# Substitutions in a nanobody against a Bursaphelenchus CARD domain-containing protein

The target is a CARD domain-containing protein from Bursaphelenchus, possibly a single domain of it.

Target sequence: MNITEHSAEIPLNPSRQQLEHEKSLNMERVRKQLTDVNIRDLVPTLVARQVLRTYEMSTVYSKTDPDGQLDKLIELLRTRNHWLGPLIDALIRSGQTTVAENLLRHTQSEM

Starting nanobody, numbered sequentially along the chain: DVQLQASGGGSVQAGGSLRLSCVASQNISKFYGMGWYRQVPGSQRERVALISSTSVDYAGSVEGRFTISRDNAKNSIYLQMNNLKPEDSAVYYCRATSRKIYWGQGTQVTVSS

Modelled complex:
């Protein structure tokens, strides 16, 4: 998504600050917050929010165990420019609001 | 950096309604989430309602009675509180999260029996 394009603002376009913040996050800490989440429940929202493509959805579902699904999801998220907002949406929609809040709290960082 | 102004608190009898408002000093579409929290003296702040880009959630104690909503054009979120109970009495705080967590000033809600 090109953030320098004009026109009416798309609410899902991240700012430069958000992109830099998301790149600075420790993905091992993110993984830890998701350990007990059913990863399969997150995927439809992540596809709808264009974090995952449809063919990537099948790569997550193809893992035979929860840790494998989580590892694949984390691998895919590391390659995206705007994934945290969609992940928060997915967690809330799947009934994992406490995880979403913890993730938001723990992604707040101070150098 | 980001300022949040909460308003709409007041005193009401049990069964009544109140509407809280929170206005942000910046475009709220840039937050990962916003929400309402409440605190009684001597306790930790507790989540009442959370709203993200497309999802909402409520504490079980307020579900069905409270409704969170967002108006991006006014940089605001709201909490419609219906069928209020004495145990809803608290200071209510607006929160927004991006790189940092921002809190608004509290607004007192008092529900008398």
């Amino acid at each position: 998504m090109n953030i320098t394009e004009h026109s009416a603002e798309i609410p899902l376009n991240p700012s430069r600050q958000q992109l830099e913040h998301e790149k600075s996050l420790n993905m091992e800490r993110v993984r830890k917050q998701l350990t007990d989440v059913n990863i399969r429940d997150l995927v439809p929202t992540l596809v709808a929010r264009q974090v995952l493509r449809t063919y990537e959805m099948s790569t997550v579902y193809s893992k035979t165990d929860p840790d494998g699904q989580l590892d694949k999801l984390i691998e895919l998220l590391r390659t995206r420019n705007h994934w945290l907002g969609p992940l928060i949406d997915a967690l809330i929609r799947s009934g994992q609001t406490t995880v979403a809040e913890n993730l938001l709290r723990h992604t707040q960082s101070e150098m | 950096d980001v300022q949040l102004q909460a308003s709409g608190g007041g005193s009401v009898q049990a069964g009544g309604s109140l509407r809280l408002s929170c206005v942000a000093s910046q475009n709220i579409s840039k937050f990962y989430g916003m929400g309402w929290y409440r605190q009684v003296p001597g306790s930790q702040r507790e989540r009442v309602a959370l709203i993200s880009s497309t999802s909402v959630d409520y504490a079980g104690s307020v579900e069905g009675r409270f409704t969170i909503s967002r108006d991006n054009a006014k940089n605001s979120i709201y909490l419609q509180m219906n069928n209020l109970k004495p145990e809803d009495s608290a200071v209510y705080y607006c929160r927004a999260t991006s790189r940092k967590i921002y809190w608004g000033q509290g607004t007192q809600v008092t529900v008398s029996s």

All structures and changes in binding described here are computed predictions, not measurements.

Trial 1. Following S29Y, predicted binding to the target is reduced relative to the starting design, which is the template (the best design so far). The binder's S29 lies in CDR1 and has no stable contact with the target. With tyrosine there, the nanobody cannot be placed reliably, so the contacts do not explain the loss. S29 stays.

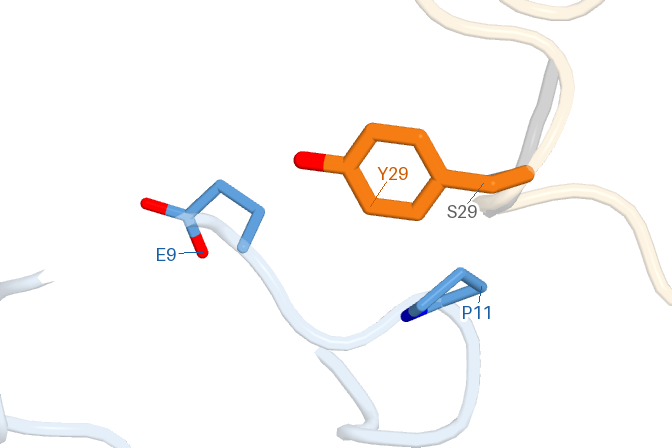
S29Y overlaid on the template's pose near target E9 and P11, with the old side chain in gray, the new one in orange and target residues in blue. The close-ups each come from a single predicted structure, whose polar contacts are dashed; a bond that most other predictions lack is treated as absent in the text.

Trial 2. For the S52T variant, the binding prediction is a loss relative to the template. The binder's S52, in CDR2, hydrogen-bonds to target D89, whereas the variant has no dependable bound model. Threonine keeps the hydroxyl but adds a methyl branch, which may be hard to fit so close to the target helix. The substitution is dropped.

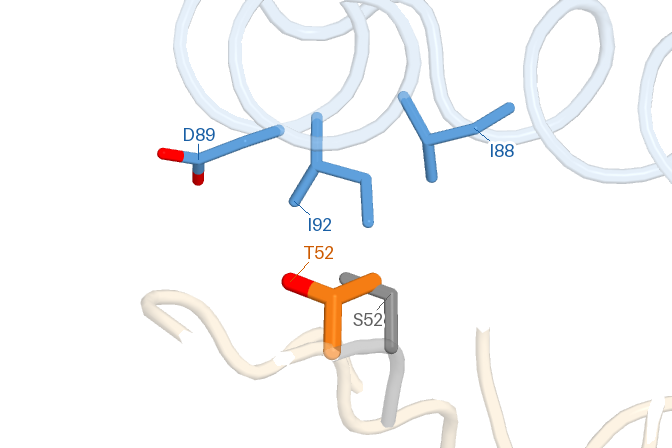
S52T beside target I88, D89 and I92.

Trial 3. S55R is expected to weaken binding. In the template, CDR2 residue S55 hydrogen-bonds to the backbone of target D89 and rests against target I92. The variant's position on the target is uncertain, but a long, charged arginine seems unlikely to reproduce the close approach of a small hydroxyl. The template is unchanged.

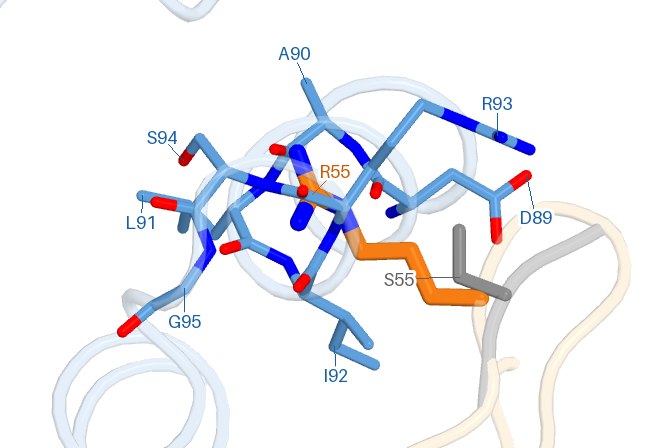
S55R overlaid on the template's pose, with target residues D89 through G95.

Trial 4. With S55G, modelled binding is reduced, and serine is kept. Glycine leaves no side chain to meet target D89 and I92 and makes the loop more flexible, and again no trustworthy complex emerges. Since both a larger and a smaller residue lose ground, serine's particular size and hydrogen bonding probably matter here.

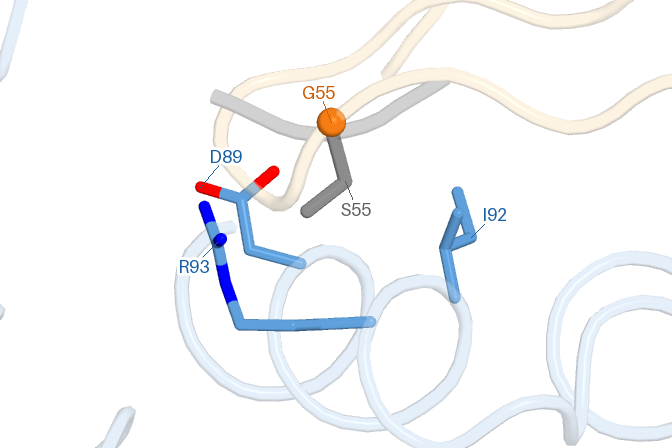
S55G overlaid on the template's pose, with target D89, I92 and R93.

Trial 5. Binding computed for the F31L variant shows a loss against the template. The binder's F31, in CDR1, only grazes target Q18, and the leucine variant does not settle into a clear binding mode. So faint a contact hardly explains the result, although the ring might help to shape the loop. F31 is retained.

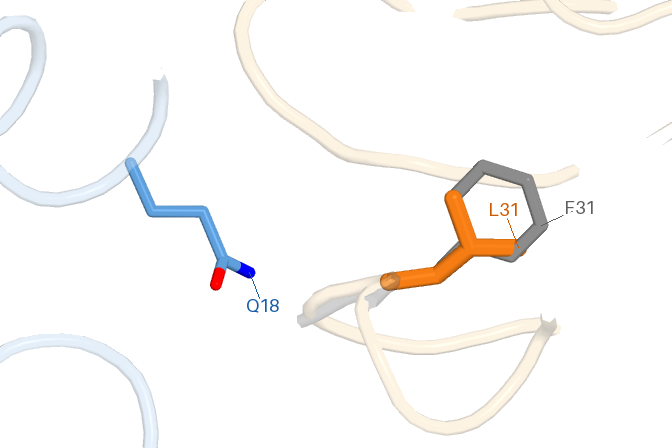
F31L overlaid on the template's pose near target Q18.

Trial 6. V56Y is expected to improve binding greatly. At this CDR2 position, valine and tyrosine alike only brush target I92, and the one new contact is next door, where the binder's S55 now packs against target D89. Tyrosine may help seat the loop, but the contacts do not account for a gain of this size. The V56Y variant becomes the template.

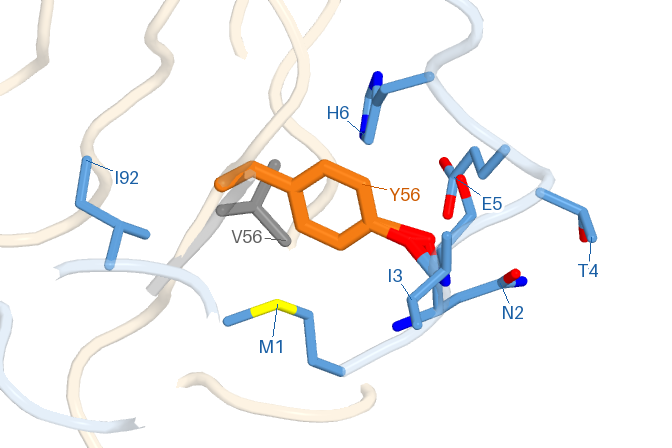
V56Y with target residues M1 through H6 and I92.

Trial 7. Following T97L in the binder's CDR3, predicted binding is enhanced. Both side chains lie against target L104, and the larger, nonpolar leucine is plausibly the better partner for that hydrophobic residue. Elsewhere, binder Y32 trades its hydrogen bond to target E22 for one to H21, binder R99 gains a hydrogen bond to target S24, and binder D57 stops packing against the target's own T97. These adjustments may also contribute. The template now carries V56Y+T97L.

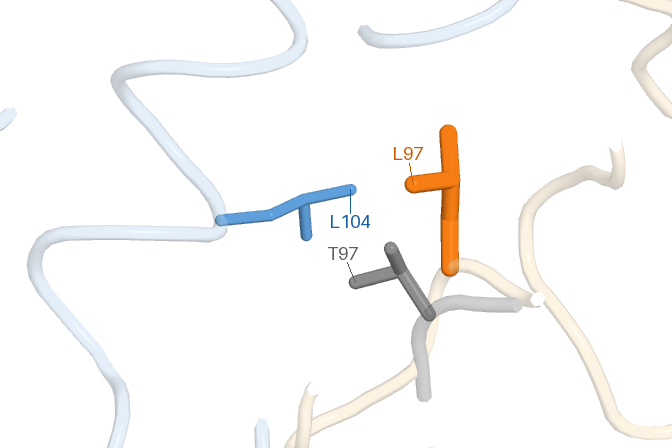
The binder's T97L beside target L104.

Trial 8. For the Y56I variant, predicted binding is on a par with the template. In the current template, binder Y56 leans on target H6, while isoleucine merely skims target I92. The nanobody shifts: its I101 gains packing with target R105, and its R47 and S55 lose packing with target E101 and D89, respectively. The tie suggests that neither an aromatic ring nor the H6 contact is essential. Y56 stays.

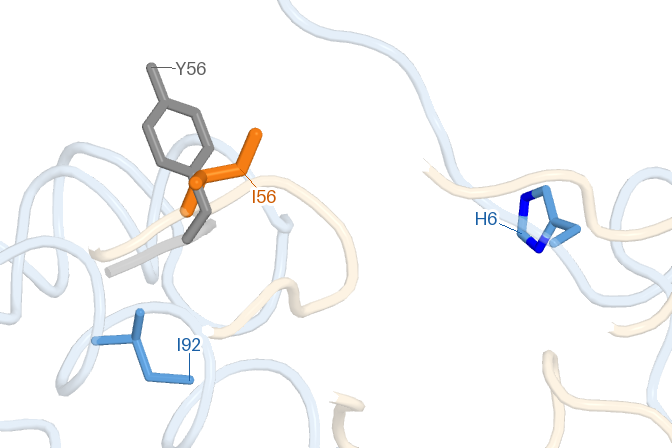
Y56I with target H6 and I92.

Trial 9. L50Y is expected to weaken binding severely. The binder's L50, in CDR2, sits against target I92. Tyrosine keeps that contact and adds a hydrogen bond to target D89, and binder I101 picks up target R105. However, framework residue R47 loses its salt bridge and packing with target E101, and binder S53 loses its backbone hydrogen bond to D89. The bulkier ring appears to cost more in surrounding interactions than its hydroxyl earns, and it is not adopted.

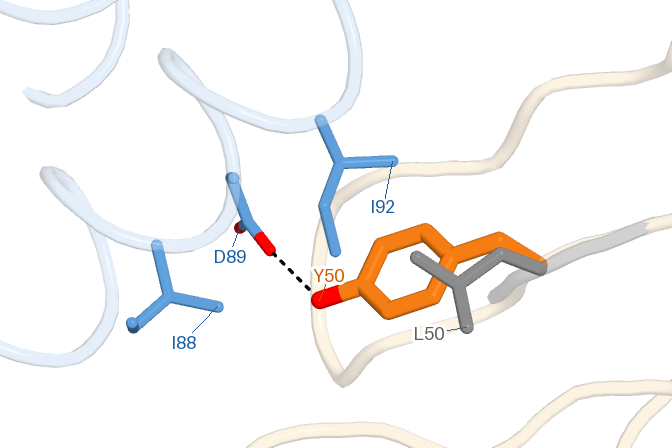
L50Y with target I88, D89 and I92, the template laid onto the variant's pose.

Trial 10. After T54S, modelled binding is essentially unaltered. The binder's T54, in CDR2, hydrogen-bonds to target D89 through its side chain and to D89 and R93 through its backbone. Serine preserves all of this except the backbone bond to D89, which suggests that threonine's methyl group adds little. The template keeps T54.

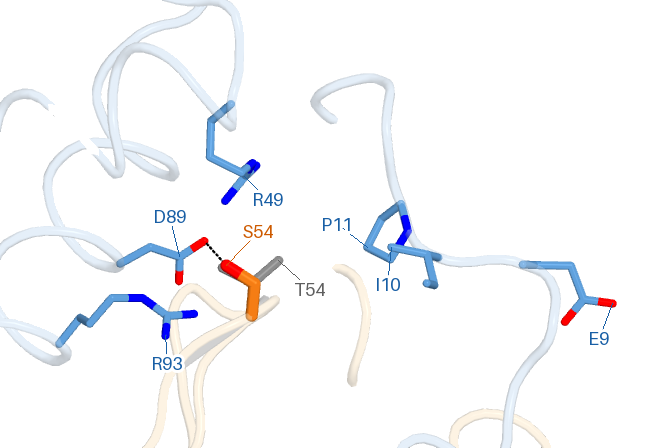
T54S among target residues including R49, D89 and R93.

Trial 11. Binding computed for the S29F variant comes out about level with the template. The binder's S29 now lightly touches target Q18, whereas phenylalanine lies against target P11 and the nanobody's position shifts. Aromatic rings often pair well with proline, but this contact brings no evident advantage, so S29 remains. Bulk alone is unlikely to explain the earlier loss with tyrosine, though that trial used a different template.

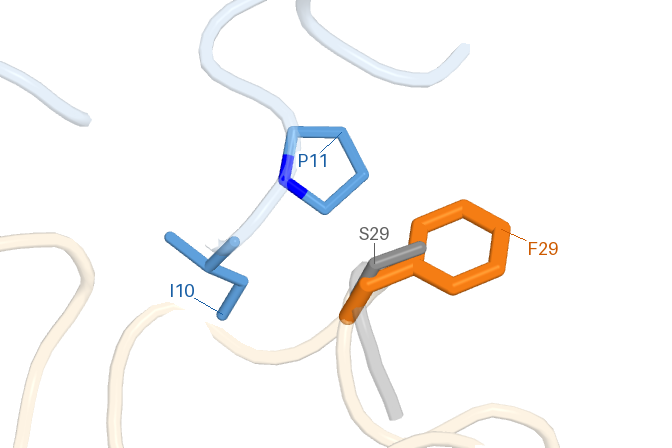
S29F beside target I10 and P11.

Trial 12. S29A is expected to leave binding much as it is. Alanine gives up serine's faint contact with target Q18 and forms no persistent one of its own. The hydroxyl therefore seems dispensable, as fits a position at the edge of the interface. The template does not change.

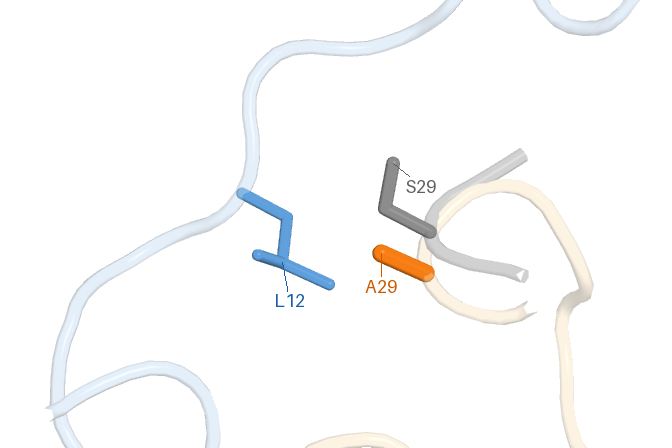
S29A near target L12.

Trial 13. Following L50P, predicted binding is sharply reduced. The binder's leucine covers target I92, and with proline no reliable bound arrangement is found. Proline is shorter, restricts the backbone and lacks an amide hydrogen, so it may both remove that packing and distort the start of CDR2. Together with L50Y, this points to a site well matched to leucine, which is kept.

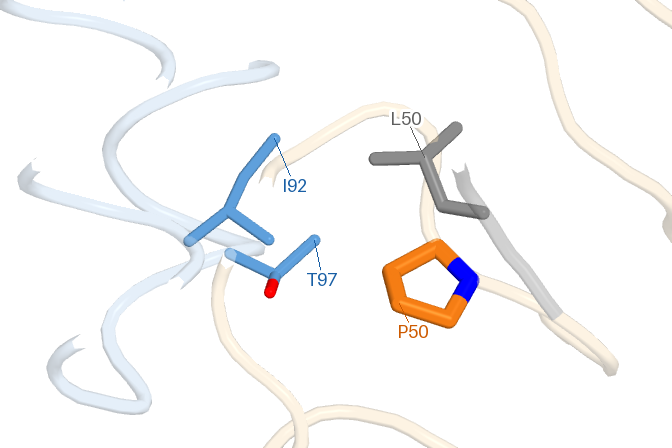
L50P overlaid on the template's pose, with target I92 and T97.

Trial 14. For the T54W variant, the binding prediction is rough parity with the template. Tryptophan loses threonine's hydrogen bonds to target D89, keeps the backbone bond to R93, and spreads across target I10, A48, R49 and D89. Binder S29, L50 and S53 gain packing with target P11, T97 and I10, respectively, while S53 loses its backbone bond to D89. The added packing may simply offset the lost polar contacts. T54 stays.

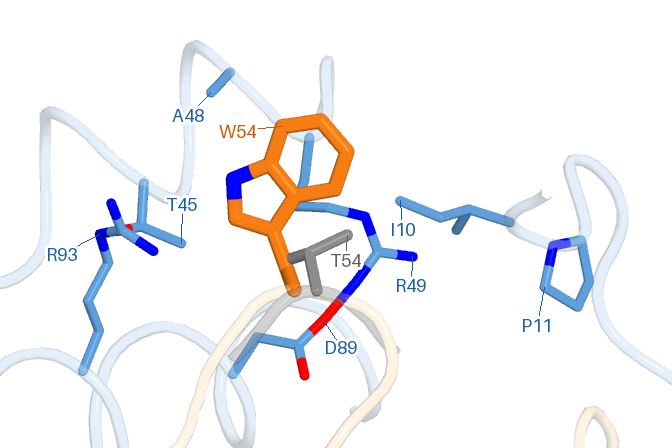
T54W among target residues including I10, A48, R49, D89 and R93.

Trial 15. I101L is expected to improve binding. In the template, this CDR3 isoleucine rests on target Q108, whereas leucine lies against target L104 and R105. Binder Y32 also gains packing with target I88, and binder L97 with target E101, although binder R47 loses its packing with E101. Leucine branches farther from the backbone than isoleucine does, which may let it join binder Y32 and L97 in a hydrophobic cluster around target L104. The template becomes V56Y+T97L+I101L.

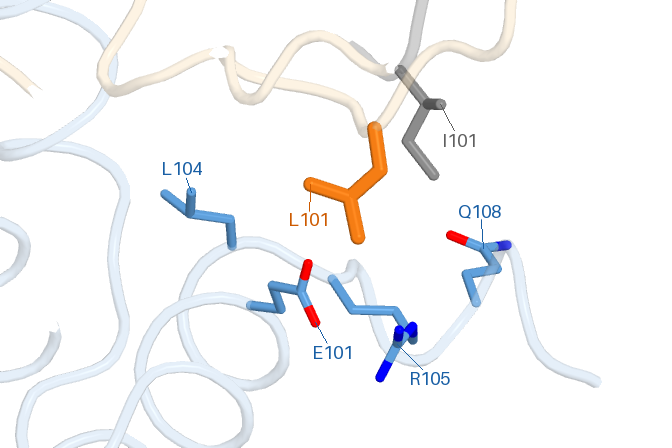
The binder's I101L with target E101, L104, R105 and Q108.

Trial 16. With S52N, modelled binding is reduced. Asparagine still hydrogen-bonds to target D89, as serine does, but its CDR2 neighbours suffer: binder T54 loses its backbone bond to D89, and binder S55 loses its bond to the D89 backbone. The longer side chain seems to keep its own contact at the expense of the loop's fit. The substitution is not carried forward.

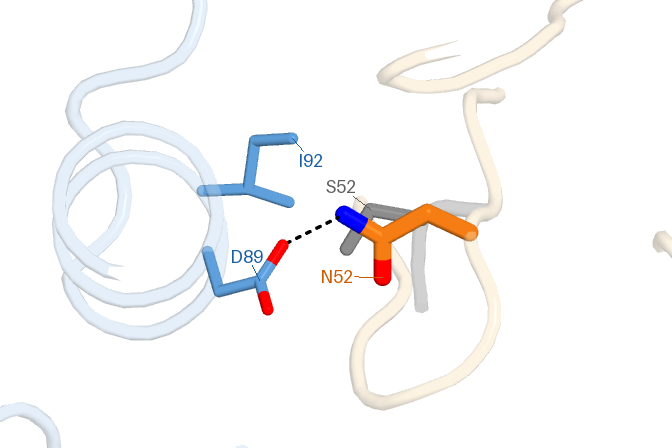
S52N beside target D89 and I92.

Trial 17. Binding computed for the S52R variant shows a large loss relative to the template. Arginine might look like a natural partner for the acidic target D89, yet it gives up serine's bond to that residue, hydrogen-bonds to the backbone of target G85 and lies across G85 and I92. Binder T54 loses its hydrogen bonds to both target D89 and R93. As with threonine and asparagine, the likely problem is too little room, and S52 is retained.

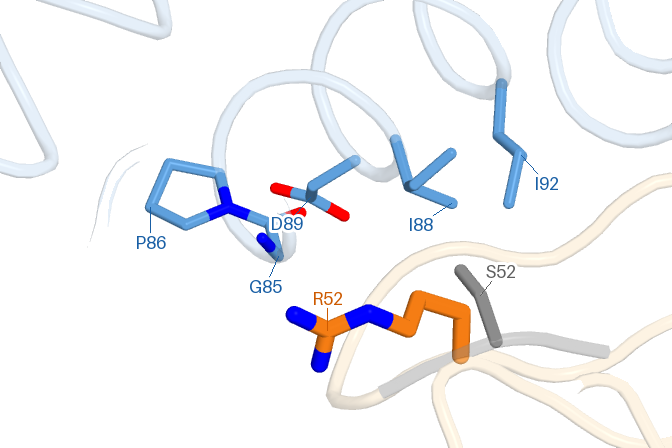
S52R with target G85, P86, I88, D89 and I92.

The best design overall is V56Y+T97L+I101L, which is predicted to bind far better than the starting nanobody and has a confidently modelled interface.

Final sequence: DVQLQASGGGSVQAGGSLRLSCVASQNISKFYGMGWYRQVPGSQRERVALISSTSYDYAGSVEGRFTISRDNAKNSIYLQMNNLKPEDSAVYYCRALSRKLYWGQGTQVTVSS

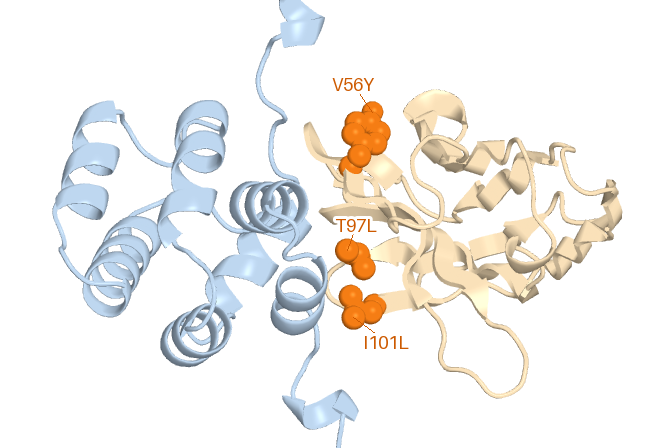
The whole final complex, with the target in pale blue, the binder in pale orange and the side chains that differ from the start as orange spheres.

Against this target, the predictions favor a close-fitting CDR2 around target D89, I92 and R93. Small hydroxyl-bearing serines are preferred at binder positions 52 and 55, and leucine at 50 supplies hydrophobic packing against target I92. Binder position 54 is more tolerant, accepting threonine, serine or tryptophan. At 56, tyrosine does much better than valine and isoleucine about matches tyrosine, for reasons the contacts leave open.

In CDR3, the predictions favor leucines at binder positions 97 and 101, which surround target L104 together with the aromatic Y32 of CDR1. Beside this patch, target E101 takes a hydrogen bond from binder Y37 and salt bridges from binder R47 and R95. These contacts and those of Y32 look worth preserving, although no trial substitutes the residues directly.

The predictions argue against larger side chains at binder position 52, arginine or glycine at 55, tyrosine or proline at 50, and leucine at 31, and nothing tried at 29 helps. They favor better nonpolar packing around target L104 with the polar contacts to target D89 and E101 left intact, and give no reward for new contacts that displace them.